Residue replacements in a minibinder to ribosomal RNA small subunit methyltransferase G

The starting design is an 89-residue helical minibinder that rests its second, third and fourth helices against ribosomal RNA small subunit methyltransferase G from Eggerthellaceae. All structures and binding effects here are model predictions, and experiments might show otherwise.

Target sequence: MQYEISSHKQACMEQYLKAVLEVNKKVNLTRIDSFKQGLLLHIEDSLGGLPEFMDALLGPALDLGSGGGFPGVPLSLAAERPIVLLDSVEKKVKAVRTILSDLNLGSSISAQVGRAEERALKSPSSFSVVVARAVSSLPSLCELASPLLHNDGQLICYKSNEYRDELEQAKAISKKVAMKFVSARELVLSDDVTERTIIVFEKSGEPTVKLPRRPGMAQKRPYKE

Starting design: MSLASRILARRLLRYAKRLDPELAESPAPSREYIAQLPGEKILAHYRRLAGRLRRDRENGAPFSERDERKLRFYSRIVEFLERELAAER

Binder residues P29, Y33, L37, H45, L49 and Y74 gather around a target loop bearing L57 and L58. Nearby, the binder's K41, R52, R66 and K70 pair with acidic target side chains. Each round modifies the current lead, initially this design. All replacements are in the binder, and the contact partners named are the target's.

Round 1 combines R52M and Y74M. R52 forms a salt bridge with D55, and Y74 lies against L57. The pair is predicted to be strongly detrimental to binding. The variant has no reliable placement, perhaps because methionine supplies neither a positive charge nor a broad aromatic face.

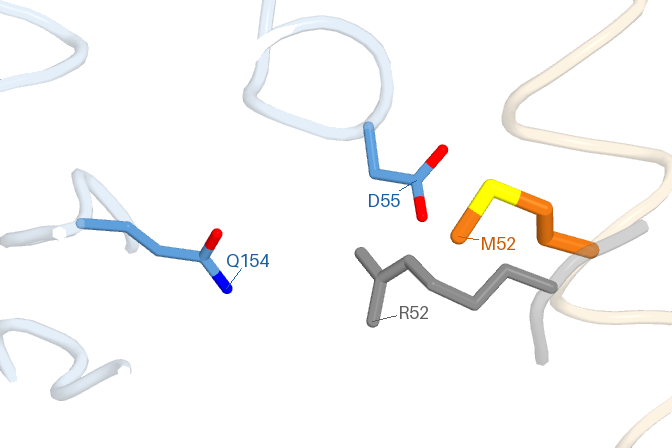
R52M near target D55 and Q154, with the old side chain gray, the new one orange and target residues blue. Only one of the repeated predictions is pictured each time, with dashes for its possible hydrogen bonds; the text counts only contacts that most of the models share.

Round 2 introduces R48V and R66L. R48 touches M54 and hydrogen-bonds to its backbone, while R66 pairs with D152. The computed outcome is strongly negative for binding. No dependable pose emerges, plausibly because aliphatic side chains cannot make either polar link.

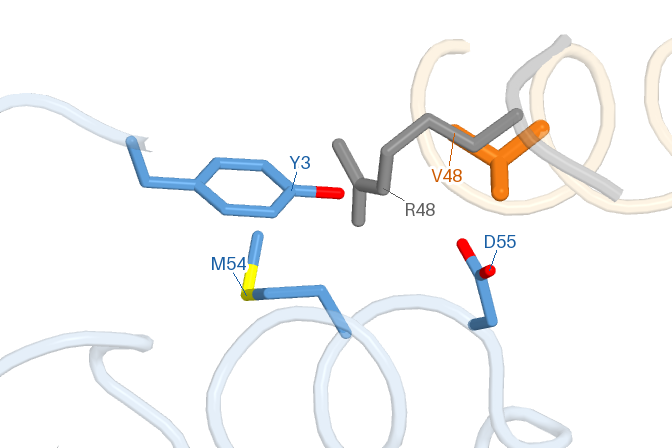
R48V near target Y3, M54 and D55.

Round 3 makes H45T and R52Q. H45 touches L57 and L58 and hydrogen-bonds to the backbone of A56 and L58; R52 pairs with D55. With both included, the binder is expected to underperform the current lead. Its position is uncertain, but threonine may be too short to reach the loop backbone, and glutamine lacks arginine's charge.

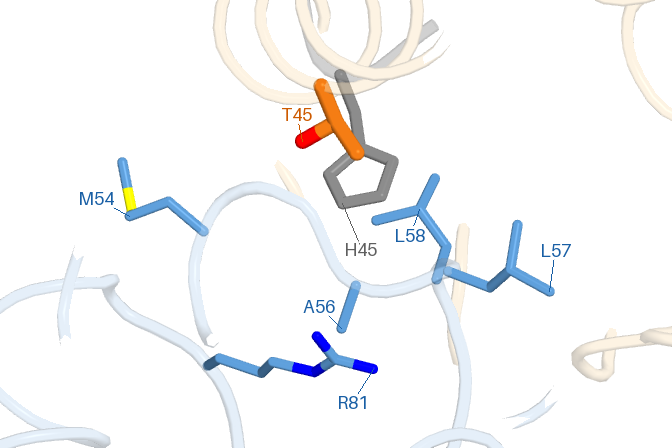
H45T near target A56, L57 and L58.

Round 4 pairs H45V, at the same loop contact, with K70R, where lysine bridges D152 and E202. When these are introduced, predicted binding declines. V45 touches only L58, without hydrogen bonds, and R48 loses its bond to M54. R70 keeps the salt bridges but approaches the positive K180. Lost bonds or charge repulsion could explain the decline.

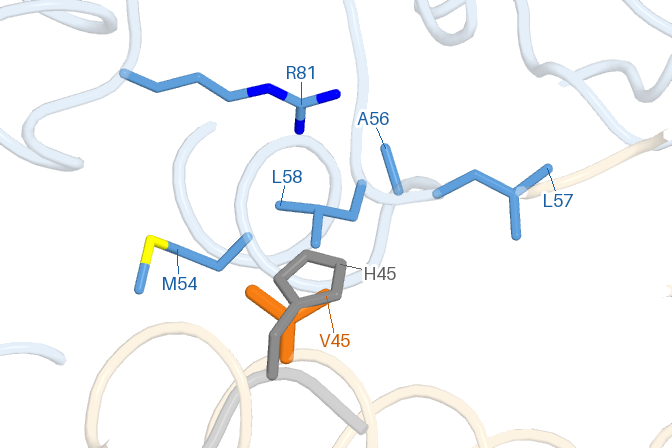
H45V near target M54, A56, L57 and L58.

Round 5 combines H45V with I42Q, replacing an isoleucine that grazes L58. This combination is predicted to harm binding severely. The binder cannot be placed with confidence, possibly because it loses both histidine's hydrogen bonds and some nonpolar surface beside L58.

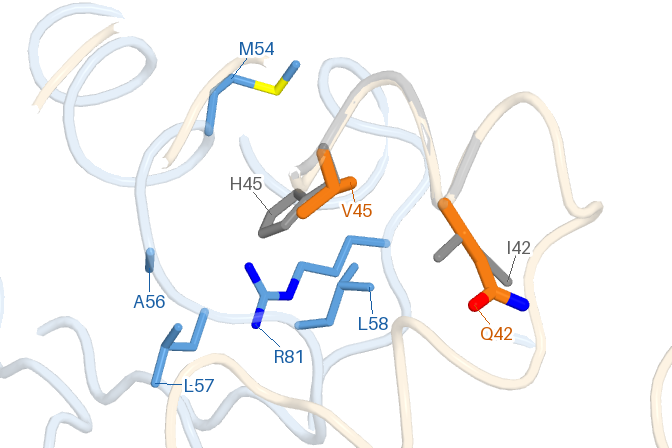
H45V and I42Q laid onto the earlier design's pose, near target A56, L57 and L58.

Round 6 introduces K41E and H45L. K41 pairs with E80, and H45 holds the loop backbone. The computed effect on binding is again sharply negative, and the pose is unresolved. Glutamate could repel E80, and leucine's side chain cannot hydrogen-bond. Every H45 variant fares worse, which suggests that histidine matters, although it is never replaced alone.

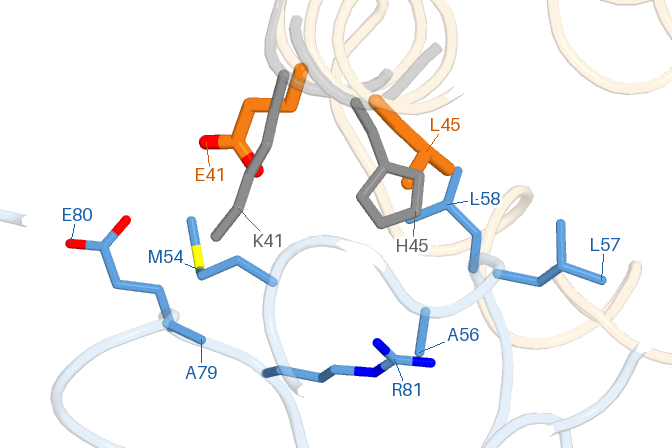
H45L and K41E laid onto the earlier design's pose, near target A56, L58 and E80.

Round 7 makes L19V and P29A. L19, in the first helix, has no stable target contact, and P29 rests on L58. With this pair, the binder is expected to outbind the current lead. Neither new residue touches the target consistently, while Y33 gains P60 and S26 leaves N151. The contacts do not clearly explain the gain, though removing proline may let the second helix settle differently. Both replacements are carried forward.

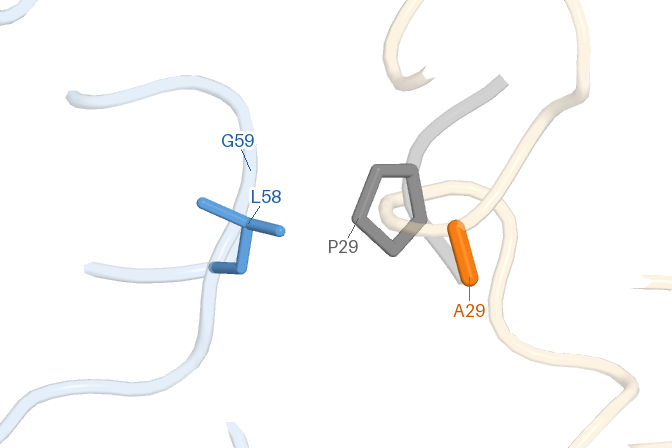
P29A near target L58 and G59.

Round 8 introduces R14E and S26G. R14 lacks a lasting target contact, and S26 now lies against H150. Predicted binding improves, and this variant becomes the current lead. E14 also stays off the interface, and G26 only skims H150 and N151. A29 now meets H150, and S30 hydrogen-bonds to S128 and H150, although the P27–H150 and L49–L57 contacts and the Y33–G59 hydrogen bond disappear. Removing the side chain at position 26 may let the helix sit closer.

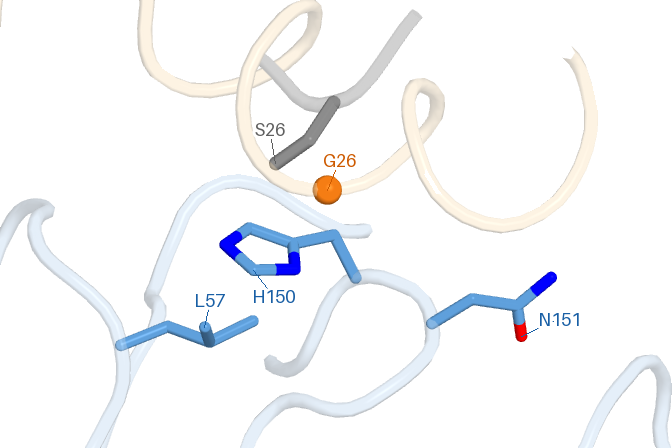
S26G near target L57, H150 and N151.

Round 9 combines L23R and P27I. L23 brushes D152, and P27 no longer has a regular partner. The pair is predicted to benefit binding, and both are kept. R23 lies against D152 and forms a salt bridge with it, whereas I27 makes no stable contact. E22 and E25 engage N151, and S30 adds a hydrogen bond to the L58 backbone. Placing a positive charge beside aspartate is a likely reason, though losing another proline may also help the helix.

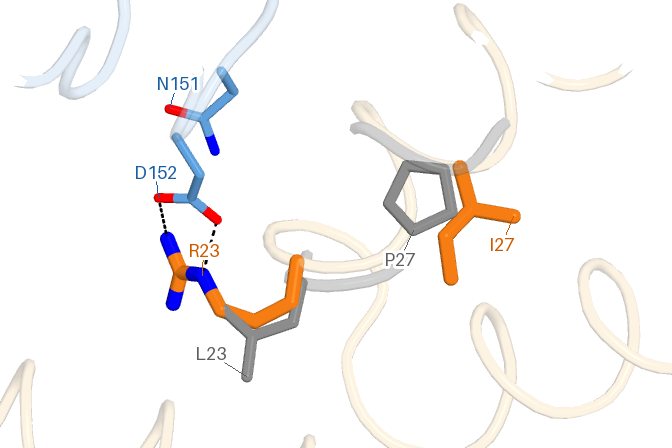
L23R and P27I near target N151 and D152.

Round 10 makes E25F and L49A. E25 touches N151, and L49 now touches D55. The computed outcome is negative for binding. F25 lies against S125 and H150 instead, and A49 loses touch with the target. The R23–D152 and A29–H150 packing also goes, so the ring may displace the second helix, or alanine may leave a gap.

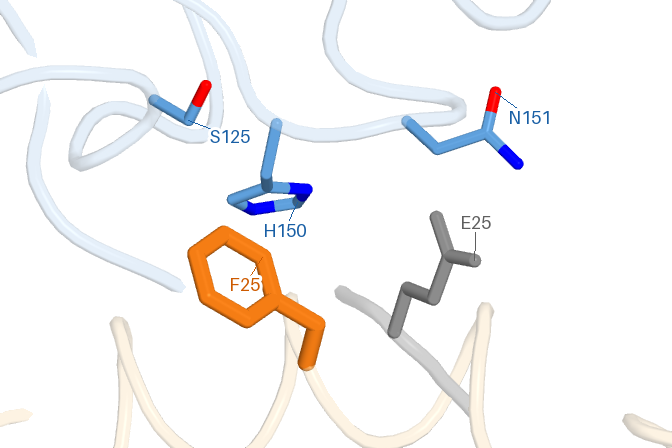
E25F near target S125, H150 and N151.

Round 11 introduces G26D and Y33F. G26 sits at the edge of H150 and N151, and Y33 covers L58, G59 and P60. With these included, the binder is expected to fall far short of the current lead. F33 keeps its partners and adds R81 and P82. D26 touches L57 and hydrogen-bonds to H150, but brings a negative charge near D152, and E22 and E25 lose N151. Crowding and repulsion at position 26 probably outweigh the added contacts.

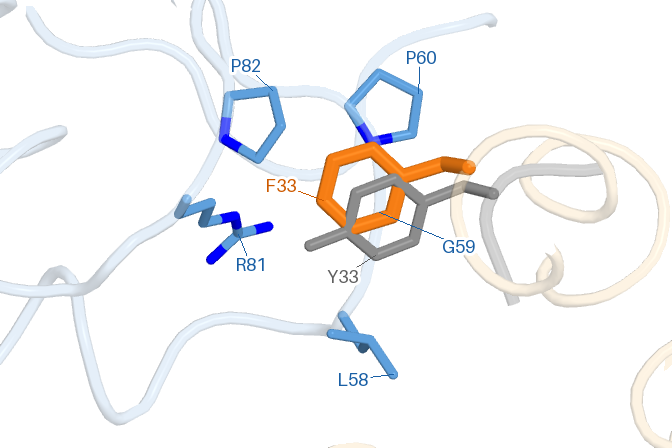
Y33F near target L58, G59, P60, R81 and P82.

Round 12 pairs S30Q with L49M. S30 hydrogen-bonds to S128, H150 and the L58 backbone, and L49 rests on D55. Modelled binding drops steeply. Q30 touches G59, P60 and H150, but keeps only the hydrogen bond to H150. M49 shifts to L57, which Y74 loses. Glutamine may be too long for serine's niche, and methionine may intrude on Y74.

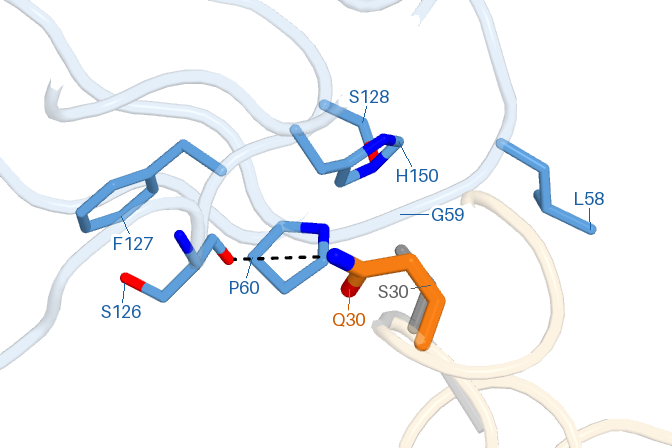
S30Q near target L58, G59, P60, S128 and H150.

Round 13 makes R23S and Y33H, replacing the arginine paired with D152 and the ring over L58, G59 and P60. These are predicted to be highly detrimental to binding. S23 has no persistent partner, H33 trades L58 for P82, and E22 and E25 release N151. The lost salt bridge and the smaller, more polar ring could both contribute.

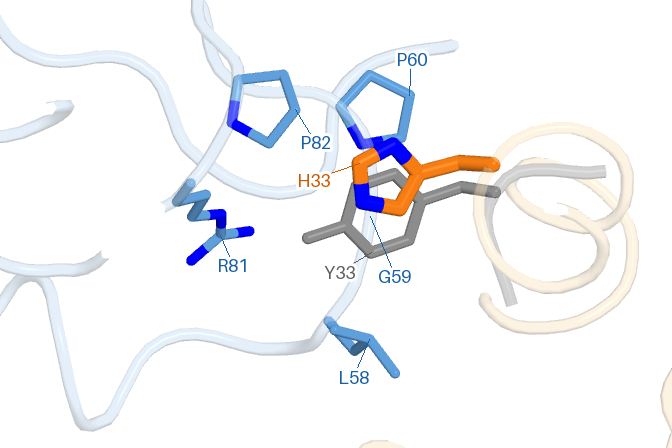
Y33H near target L58, G59, P60 and P82.

Round 14 introduces R23E and L49F, at the residues touching D152 and D55, respectively. The computed result is strongly negative for binding. E23 sets like charges together at D152, and F49 moves onto L57. H45 loses its bond to A56, and E22 and E25 again leave N151. New contacts with L58 and a K41–E80 salt bridge evidently do not offset the likely repulsion and crowding.

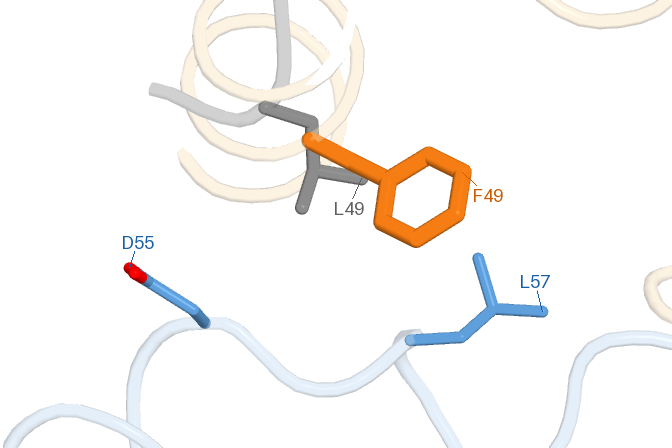
L49F near target D55 and L57.

Round 15 combines E14R, at a position without a stable target contact, with Y33F, over L58, G59 and P60. The variant is expected to track the current lead closely, and it is not adopted. R14 stays off the interface, and F33 keeps tyrosine's partners, so the hydroxyl appears dispensable. Unless these replacements offset each other, this points to G26D as the problem in round 11 and S26G as the useful change in round 8.

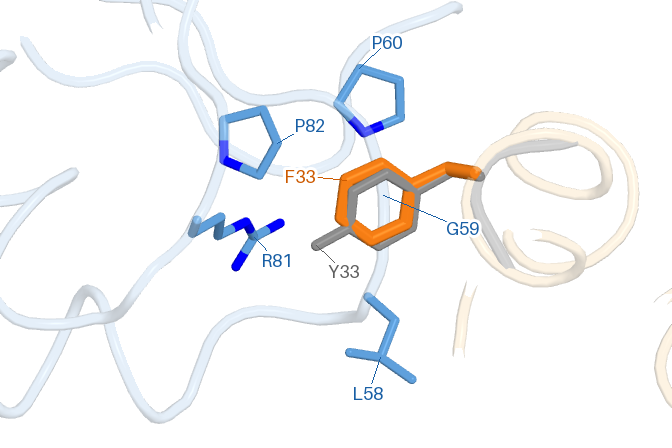
Y33F near target L58, G59 and P60.

The best design overall is that of round 9, carrying R14E, L19V, L23R, S26G, P27I and P29A. It is predicted to bind far better than the starting design, and its interface is modelled with confidence.

Final design: MSLASRILARRLLEYAKRVDPERAEGIAASREYIAQLPGEKILAHYRRLAGRLRRDRENGAPFSERDERKLRFYSRIVEFLERELAAER

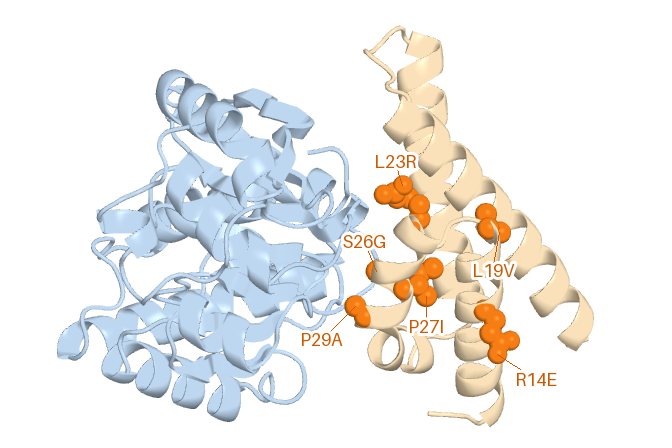
The final complex, with the target pale blue, the binder pale orange and side chains that differ from the start as orange spheres.

Because replacements come in pairs, preferences at single positions remain inferences. Over the target's L57–P60 loop, the predictions favor nonpolar cover from binder L37, I42 and Y74, with tyrosine or phenylalanine at position 33 and histidine at 45 to bond to the A56 backbone. Beside the target's S128, H150 and N151, they favor small residues on the second helix: glycine at 26, alanine at 29 and a hydrogen-bonding serine at 30, with E22 and E25 meeting N151. Around the acidic target residues they favor positive side chains: binder R23 at D152, R48 and R52 at D55, R66 at D152 and E202, and K70 at E202. Leucine at 49 fares better than the smaller or larger residues tried.

The predictions disfavor negative charge near the target's D152, larger side chains at binder positions 26 and 30, and the loss of H45 or the interface arginines. Added contacts alone are a poor guide, since several variants gain them while predicted binding falls.